Reading a nanobody interface on a Streptomyces sigma-70 domain protein

The surface this nanobody covers is built from helices, with nonpolar side chains running between charged ones. It belongs to an RNA polymerase sigma-70 region 2 domain-containing protein from an unclassified Streptomyces.

Target sequence, possibly one domain of that protein: MTAHVDDLLVQIAHGSRNALAELYDLLAPLLLALLRSREGSMERACGDLVDAFARIWRRAPSYEPGHGGLEWVLDQATNADAPGRAT

Starting nanobody: EVQLVESGGGLVQPGGSLTLSCAASGFISGIGLMAWYRQAPGKKRELVAGIFEFDRKFYDDSVKGRFTISRDNAKNSVYLQMNSLRAEDTAVYYCARRLGRDAPDPRIVWGQGTLVTVSS

Predicted starting complex, target first:
Amino acid sequence: MTAHVDDLLVQIAHGSRNALAELYDLLAPLLLALLRSREGSMERACGDLVDAFARIWRRAPSYEPGHGGLEWVLDQATNADAPGRAT
Amino acid sequence: EVQLVESGGGLVQPGGSLTLSCAASGFISGIGLMAWYRQAPGKKRELVAGIFEFDRKFYDDSVKGRFTISRDNAKNSVYLQMNSLRAEDTAVYYCARRLGRDAPDPRIVWGQGTLVTVSS
């Protein structure tokens, strides 16, 4: 649910590796399937997933709670170039 | 600087099993992927299995159900359990660490490789 993703992002912003693991469990299958459909190869999709979660880890402190945590996560996975500019 | 050393390769009969190990030395930081690749004679290096930071795993379709990747963070080691081995699994197996594009280190660090031969 969207509220749960918000709570995880807040915890991730405070350095919770357990919250990052929960976010992985919750969303990584969906994100990998999405990235696989965009990339056409599993190897490239796996690399993009690594990049997405690395961005989430670093950028979670700048996420504003209540402003669509799921959409924010999807942006990190699919729109690598400027998530802070358009959101 | 991280270095990766593979071990556990060898000669095995079809249907047999092997466990490959990948020991990492040096500092490992950041969100990343540990993976096993393989390269058969005359073929391109291909991804076999990977394990993300929190034990999220994936496998190439050719090895699903036969190979299992695992990690021991206390030993800075990653393992590949290979069961029901076939002649087509013969290859040099490489351990690799891939980081995100924003990492300051090279995106991929490779081990030296360990040879697995599956033959009668």

Every structure and outcome here is computed rather than measured. Numbering runs sequentially along each chain, without an antibody scheme.

At the start, the binder's CDR1 and CDR2 loops cover target residues including Y24, L49 and V50. Its CDR3 loop forms salt bridges with target D48, D51 and R58, and its framework meets target E43. Each step mutates the template, meaning the best design so far.

Step 1. Q: Binder R56, in CDR2, rests against target P29. What does R56F do?
A: Computed binding goes up sharply, and R56F enters the template. The ring touches target A28, P29, L32 and L49, a nonpolar patch that probably suits it better than charged arginine. Elsewhere, binder L47 reaches target M42 and binder E53 reaches target Y24, while binder I31 leaves target L20.

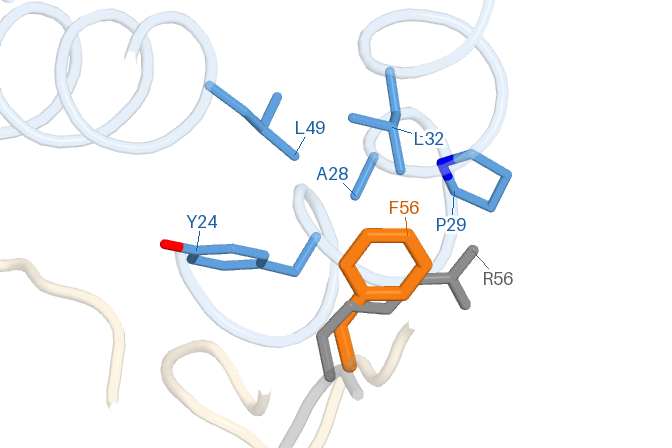
R56F with target Y24, A28, P29, L32 and L49, showing the old side chain in gray, the new one in orange and target residues in blue. Dashes in these pictures mark polar contacts in a single prediction; a bond that most other predictions lack is treated as absent in the text.

Step 2. Q: In CDR2, binder F54 lies against target R17, L20, A21 and Y24. How does F54V fare?
A: It ranks far worse, so the template keeps F54. No reliable pose emerges, but valine is plausibly too short to span this stretch of helix.

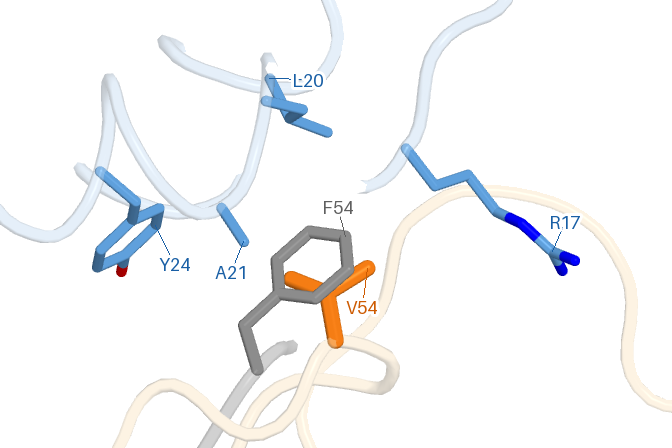
F54V beside target R17, L20, A21 and Y24.

Step 3. Q: Binder G100, in CDR3, only grazes target V50, D51 and A54. What comes of G100L?
A: The mutation is predicted to be very damaging and is dropped. The binder's placement becomes uncertain; perhaps leucine projects too far for the available space.

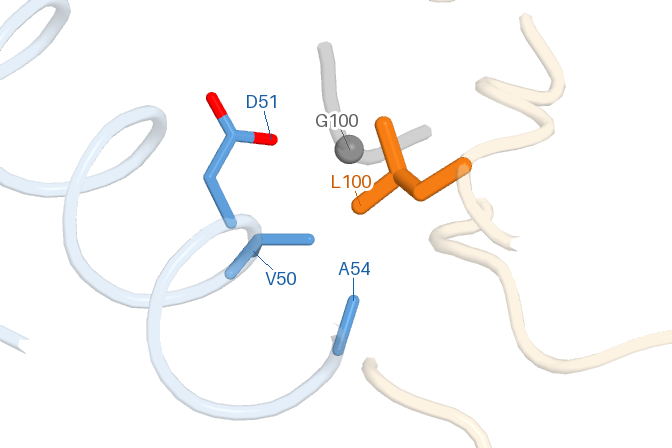
G100L with target V50, D51 and A54.

Step 4. Q: Binder E53, in CDR2, leans on target Y24. What is the effect of E53S?
A: Computed binding goes down steeply, and the template stands. With no trustworthy pose, one can only suggest that serine lacks the charge or reach needed here.

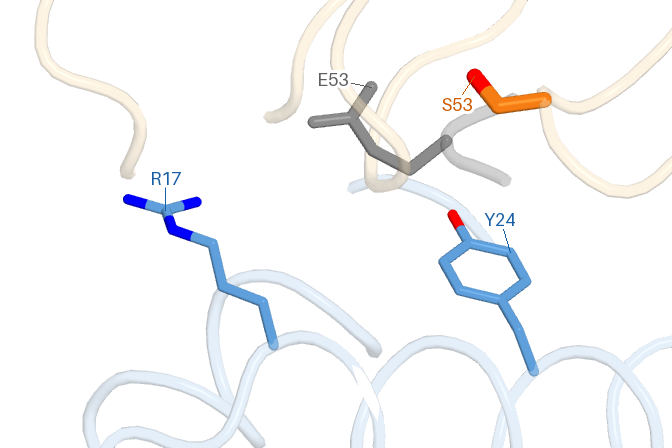
E53S near target R17 and Y24.

Step 5. Q: Binder R98, in CDR3, lies over target G47. What happens with R98G?
A: It is predicted to diminish binding greatly and is not kept. Glycine only brushes target V50, and the pose shifts. Binder I31 loses target F53, binder D102 loses its salt bridge to target R58, and binder R101 stops packing against target D51 and nears the like-charged target R44. The arginine may help hold CDR3 in position.

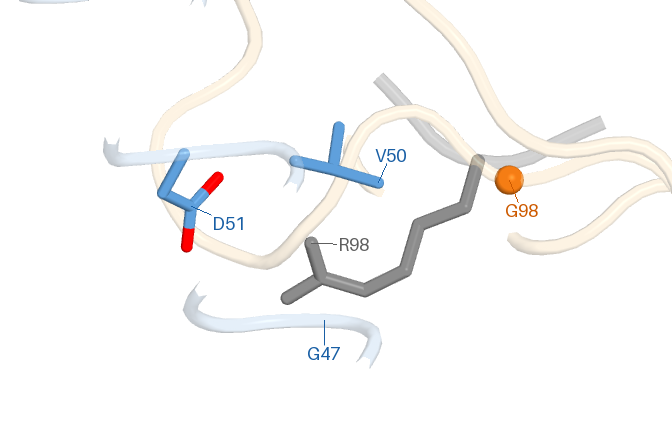
R98G alongside target G47, V50 and D51.

Step 6. Q: The ring of binder F52, in CDR2, sits among target Y24, C46, L49 and V50. How does F52L compare?
A: This variant ranks far worse, and F52 stays. The complex cannot be modelled with confidence. Leucine is also hydrophobic, so the ring's breadth and flat shape probably matter.

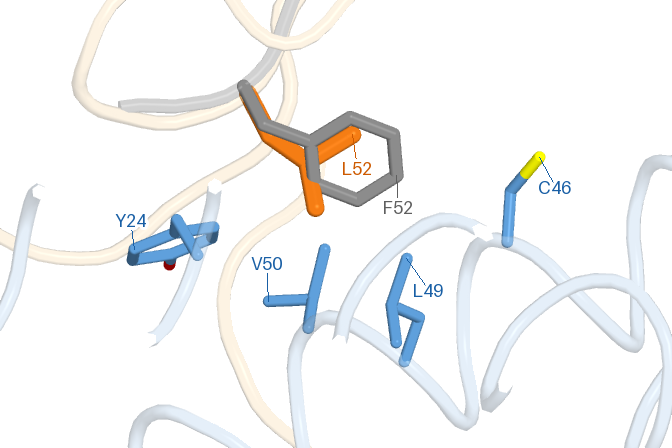
F52L among target Y24, C46, L49 and V50.

Step 7. Q: Binder F54 contacts target R17, L20, A21 and Y24. What about F54W?
A: Tryptophan is predicted to be highly damaging, leaving the template unchanged. Again there is no dependable pose. Since both a smaller and a larger residue fare badly, the site seems closely matched to phenylalanine.

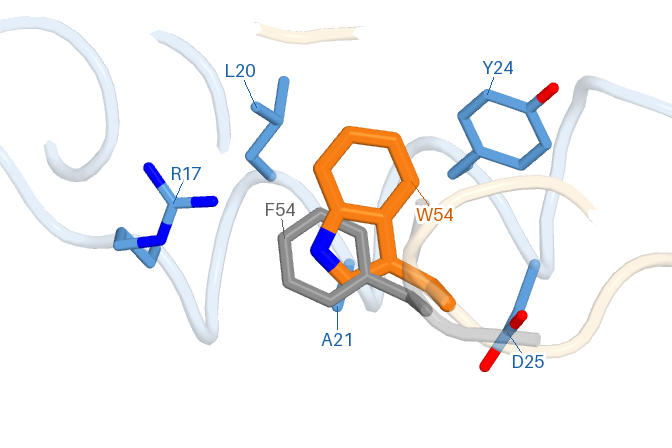
F54W with target R17, L20, A21, Y24 and D25.

Step 8. Q: Binder G32, in CDR1, has only a glancing contact with target V50. What does G32A change?
A: It is predicted to be tolerated, ranking about the same, and the template retains glycine. Alanine hardly reaches target V50 either, so its methyl group apparently adds little.

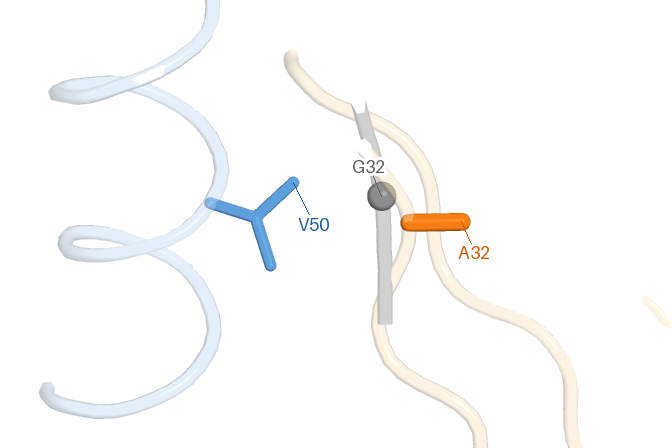
G32A next to target V50.

Step 9. Q: Binder E53 rests on target Y24. How does E53L turn out?
A: Computed binding drops a long way, and the mutation is set aside. The pose is unresolved. Small serine and bulky leucine both remove the negative charge, which may matter near target R17, the glutamate's salt-bridge partner in the starting design.

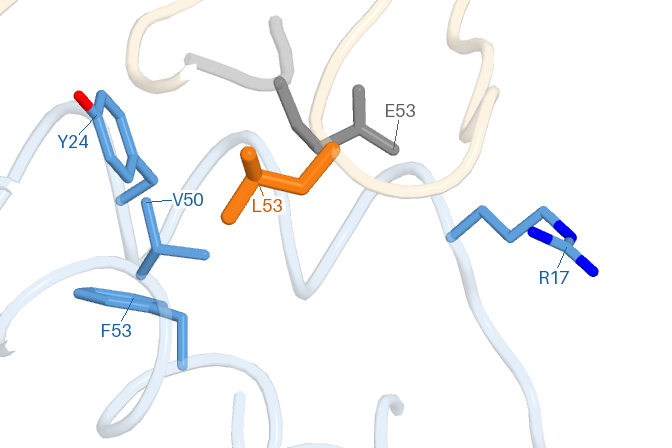
E53L with target R17, Y24, V50 and F53.

Step 10. Q: Binder E53 touches target Y24, while binder G100 skims target V50, D51 and A54. What do E53D and G100P do together?
A: The pair is predicted to boost binding, and both join the template. Aspartate keeps the charge and the contact with target Y24, proline settles against target V50 and A54, and binder R98 gains a hydrogen bond to the backbone of target E43. Compact proline may fit where leucine does not and stiffen the loop, though neither mutation can be credited alone.

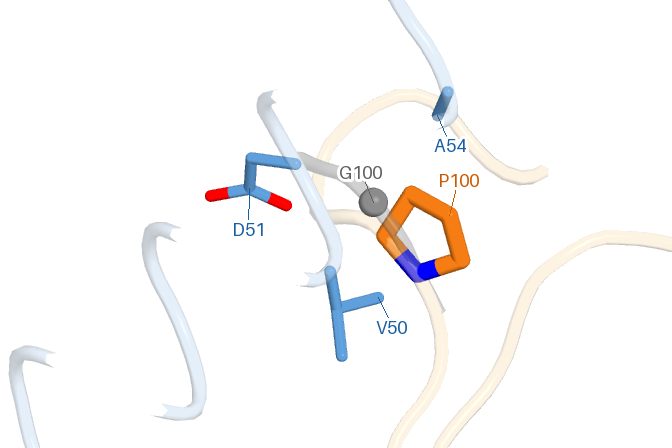
G100P beside target V50, D51 and A54.

Step 11. Q: Binder I31, in CDR1, presses against target F53 and A54. Where does I31T rank?
A: It ranks far worse, so isoleucine remains. Threonine makes only faint contact with target Y24, V50, F53 and A54. Being smaller and more polar, it probably covers this hydrophobic area poorly.

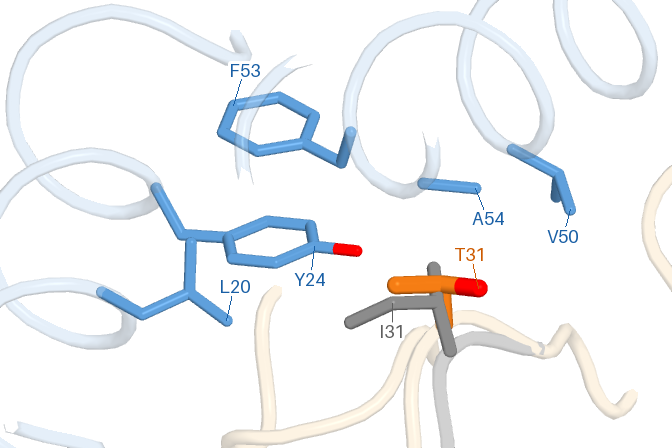
I31T amid target L20, Y24, V50, F53 and A54.

Step 12. Q: Binder F56 covers target A28, P29, L32 and L49. What follows from F56I?
A: A large fall in computed binding leaves the template as it is. The prediction settles on no convincing pose; isoleucine, branched near the backbone, may be unable to reach across the patch as a ring does.

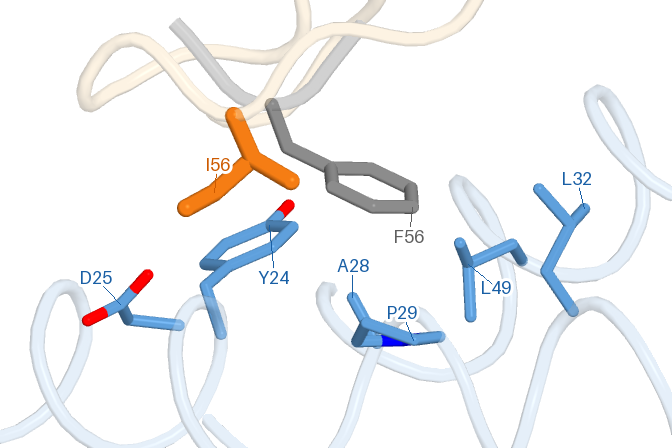
F56I with target Y24, D25, A28, P29, L32 and L49.

Step 13. Q: With binder F56 still on target A28, P29, L32 and L49, what does F56V do?
A: It ranks worse and is not adopted. Valine touches target Y24 instead of that patch, again suggesting that reach matters. The contacts do not explain why it costs less than isoleucine.

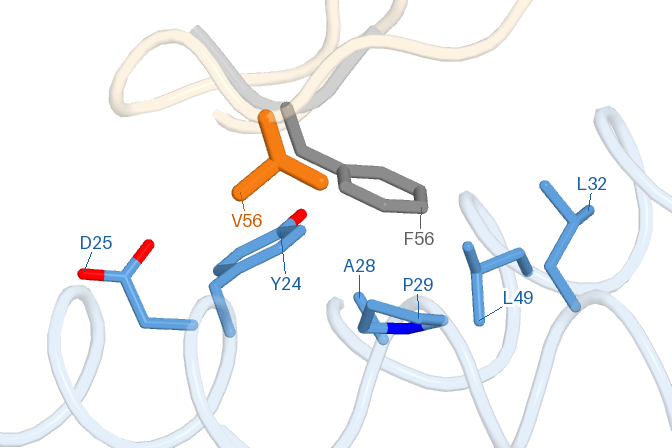
F56V with target Y24, D25, A28, P29, L32 and L49.

Step 14. Q: Binder L33, in CDR1, meets target V50, while binder R98 touches target G47 and hydrogen-bonds to the backbone of target E43. How do L33Q and R98N fare together?
A: They are predicted to diminish binding, and neither is kept. Glutamine only grazes target C46 and V50, and asparagine target C46, G47 and V50. Target E43 loses its hydrogen bond with binder Y37 but gains one with the backbone of binder L47. Looser packing is a likely cause, though the mutations' shares cannot be separated.

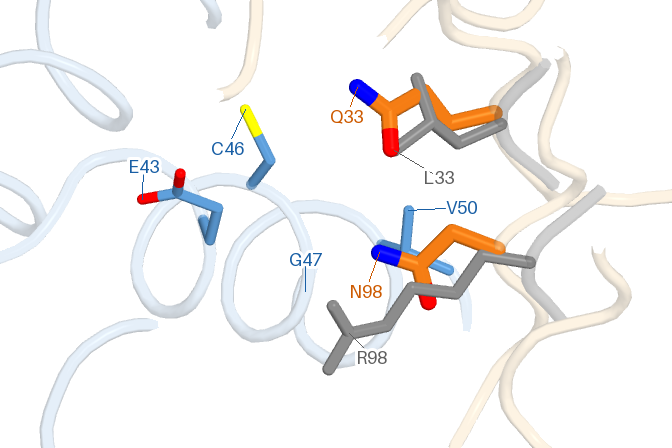
L33Q and R98N near target E43, C46, G47 and V50.

Step 15. Q: Binder F58, in CDR2, sits against target M42 and C46. What is the result of F58V?
A: It is predicted to be advantageous and becomes part of the template. Valine contacts target L32 instead. A smaller side chain may fit more comfortably near binder F56, but the contacts alone do not account for the gain.

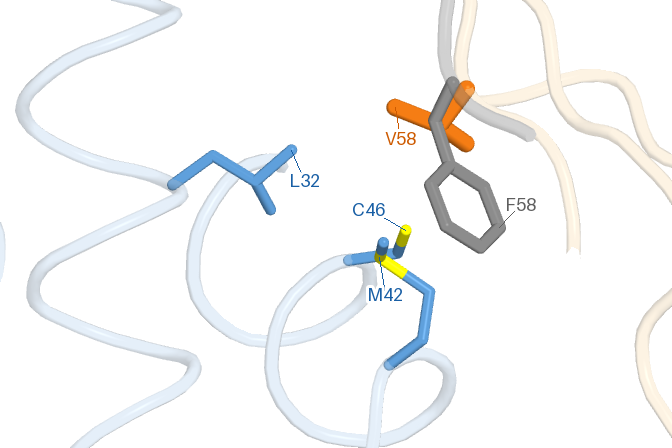
F58V with target L32, M42 and C46.

Step 16. Q: Binder F56 spans target A28, P29, L32 and L49. How does F56Y compare?
A: Computed binding holds about steady, and the template keeps phenylalanine. Tyrosine touches the same target residues, suggesting that the ring does the work and the hydroxyl is merely accommodated.

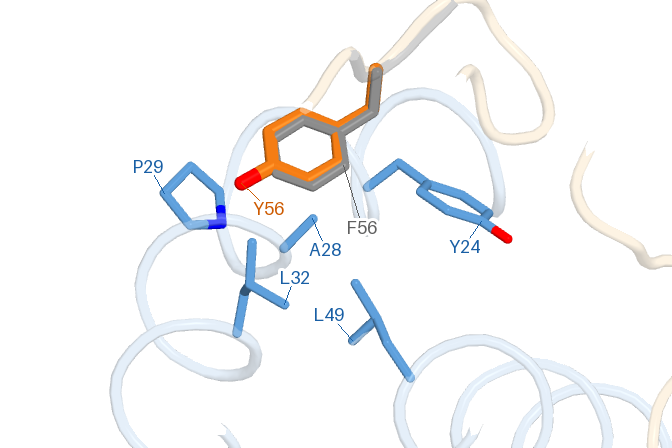
F56Y beside target Y24, A28, P29, L32 and L49.

The best design overall carries E53D, R56F, F58V and G100P. It ranks far better than the start, and its interface is predicted with confidence.

Final nanobody: EVQLVESGGGLVQPGGSLTLSCAASGFISGIGLMAWYRQAPGKKRELVAGIFDFDFKVYDDSVKGRFTISRDNAKNSVYLQMNSLRAEDTAVYYCARRLPRDAPDPRIVWGQGTLVTVSS

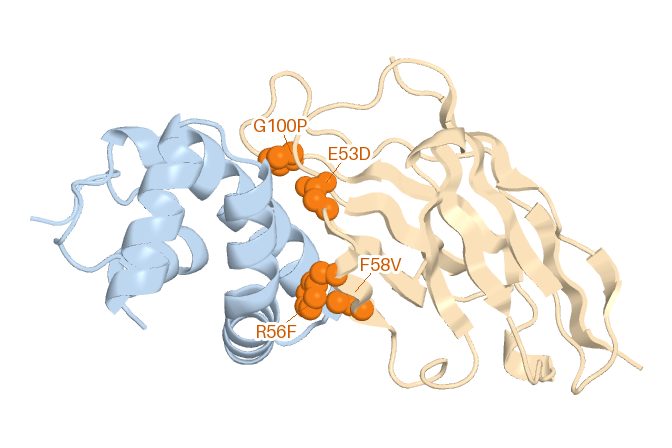
The whole final complex, with the target in pale blue, the binder in pale orange and side chains that differ from the start as orange spheres.

Against this target, the predictions favor an aromatic CDR2. Binder F52 sits among target Y24, C46, L49 and V50, and binder F54 follows the target helix from R17 to Y24. At binder position 56, phenylalanine or tyrosine covers target A28, P29, L32 and L49. Around these rings, the binder does best with an acidic residue at 53, valine at 58 and hydrophobic I31. Binder L33 and P100 both cover target V50, although the evidence for each comes from paired mutations.

Polar contacts complete the modelled interface: binder Y37 hydrogen-bonds to target E43, and binder R101 and D102 form salt bridges with target D51 and R58, respectively. No step tests those positions directly.

For the binder, the predictions favor keeping R98 and avoiding aliphatic replacements for the rings at 52, 54 and 56. They also count against tryptophan at 54, loss of the charge at 53, threonine at 31 and leucine at 100. Hydrophobic character alone appears insufficient on this surface, where each side chain also needs a suitable size and shape.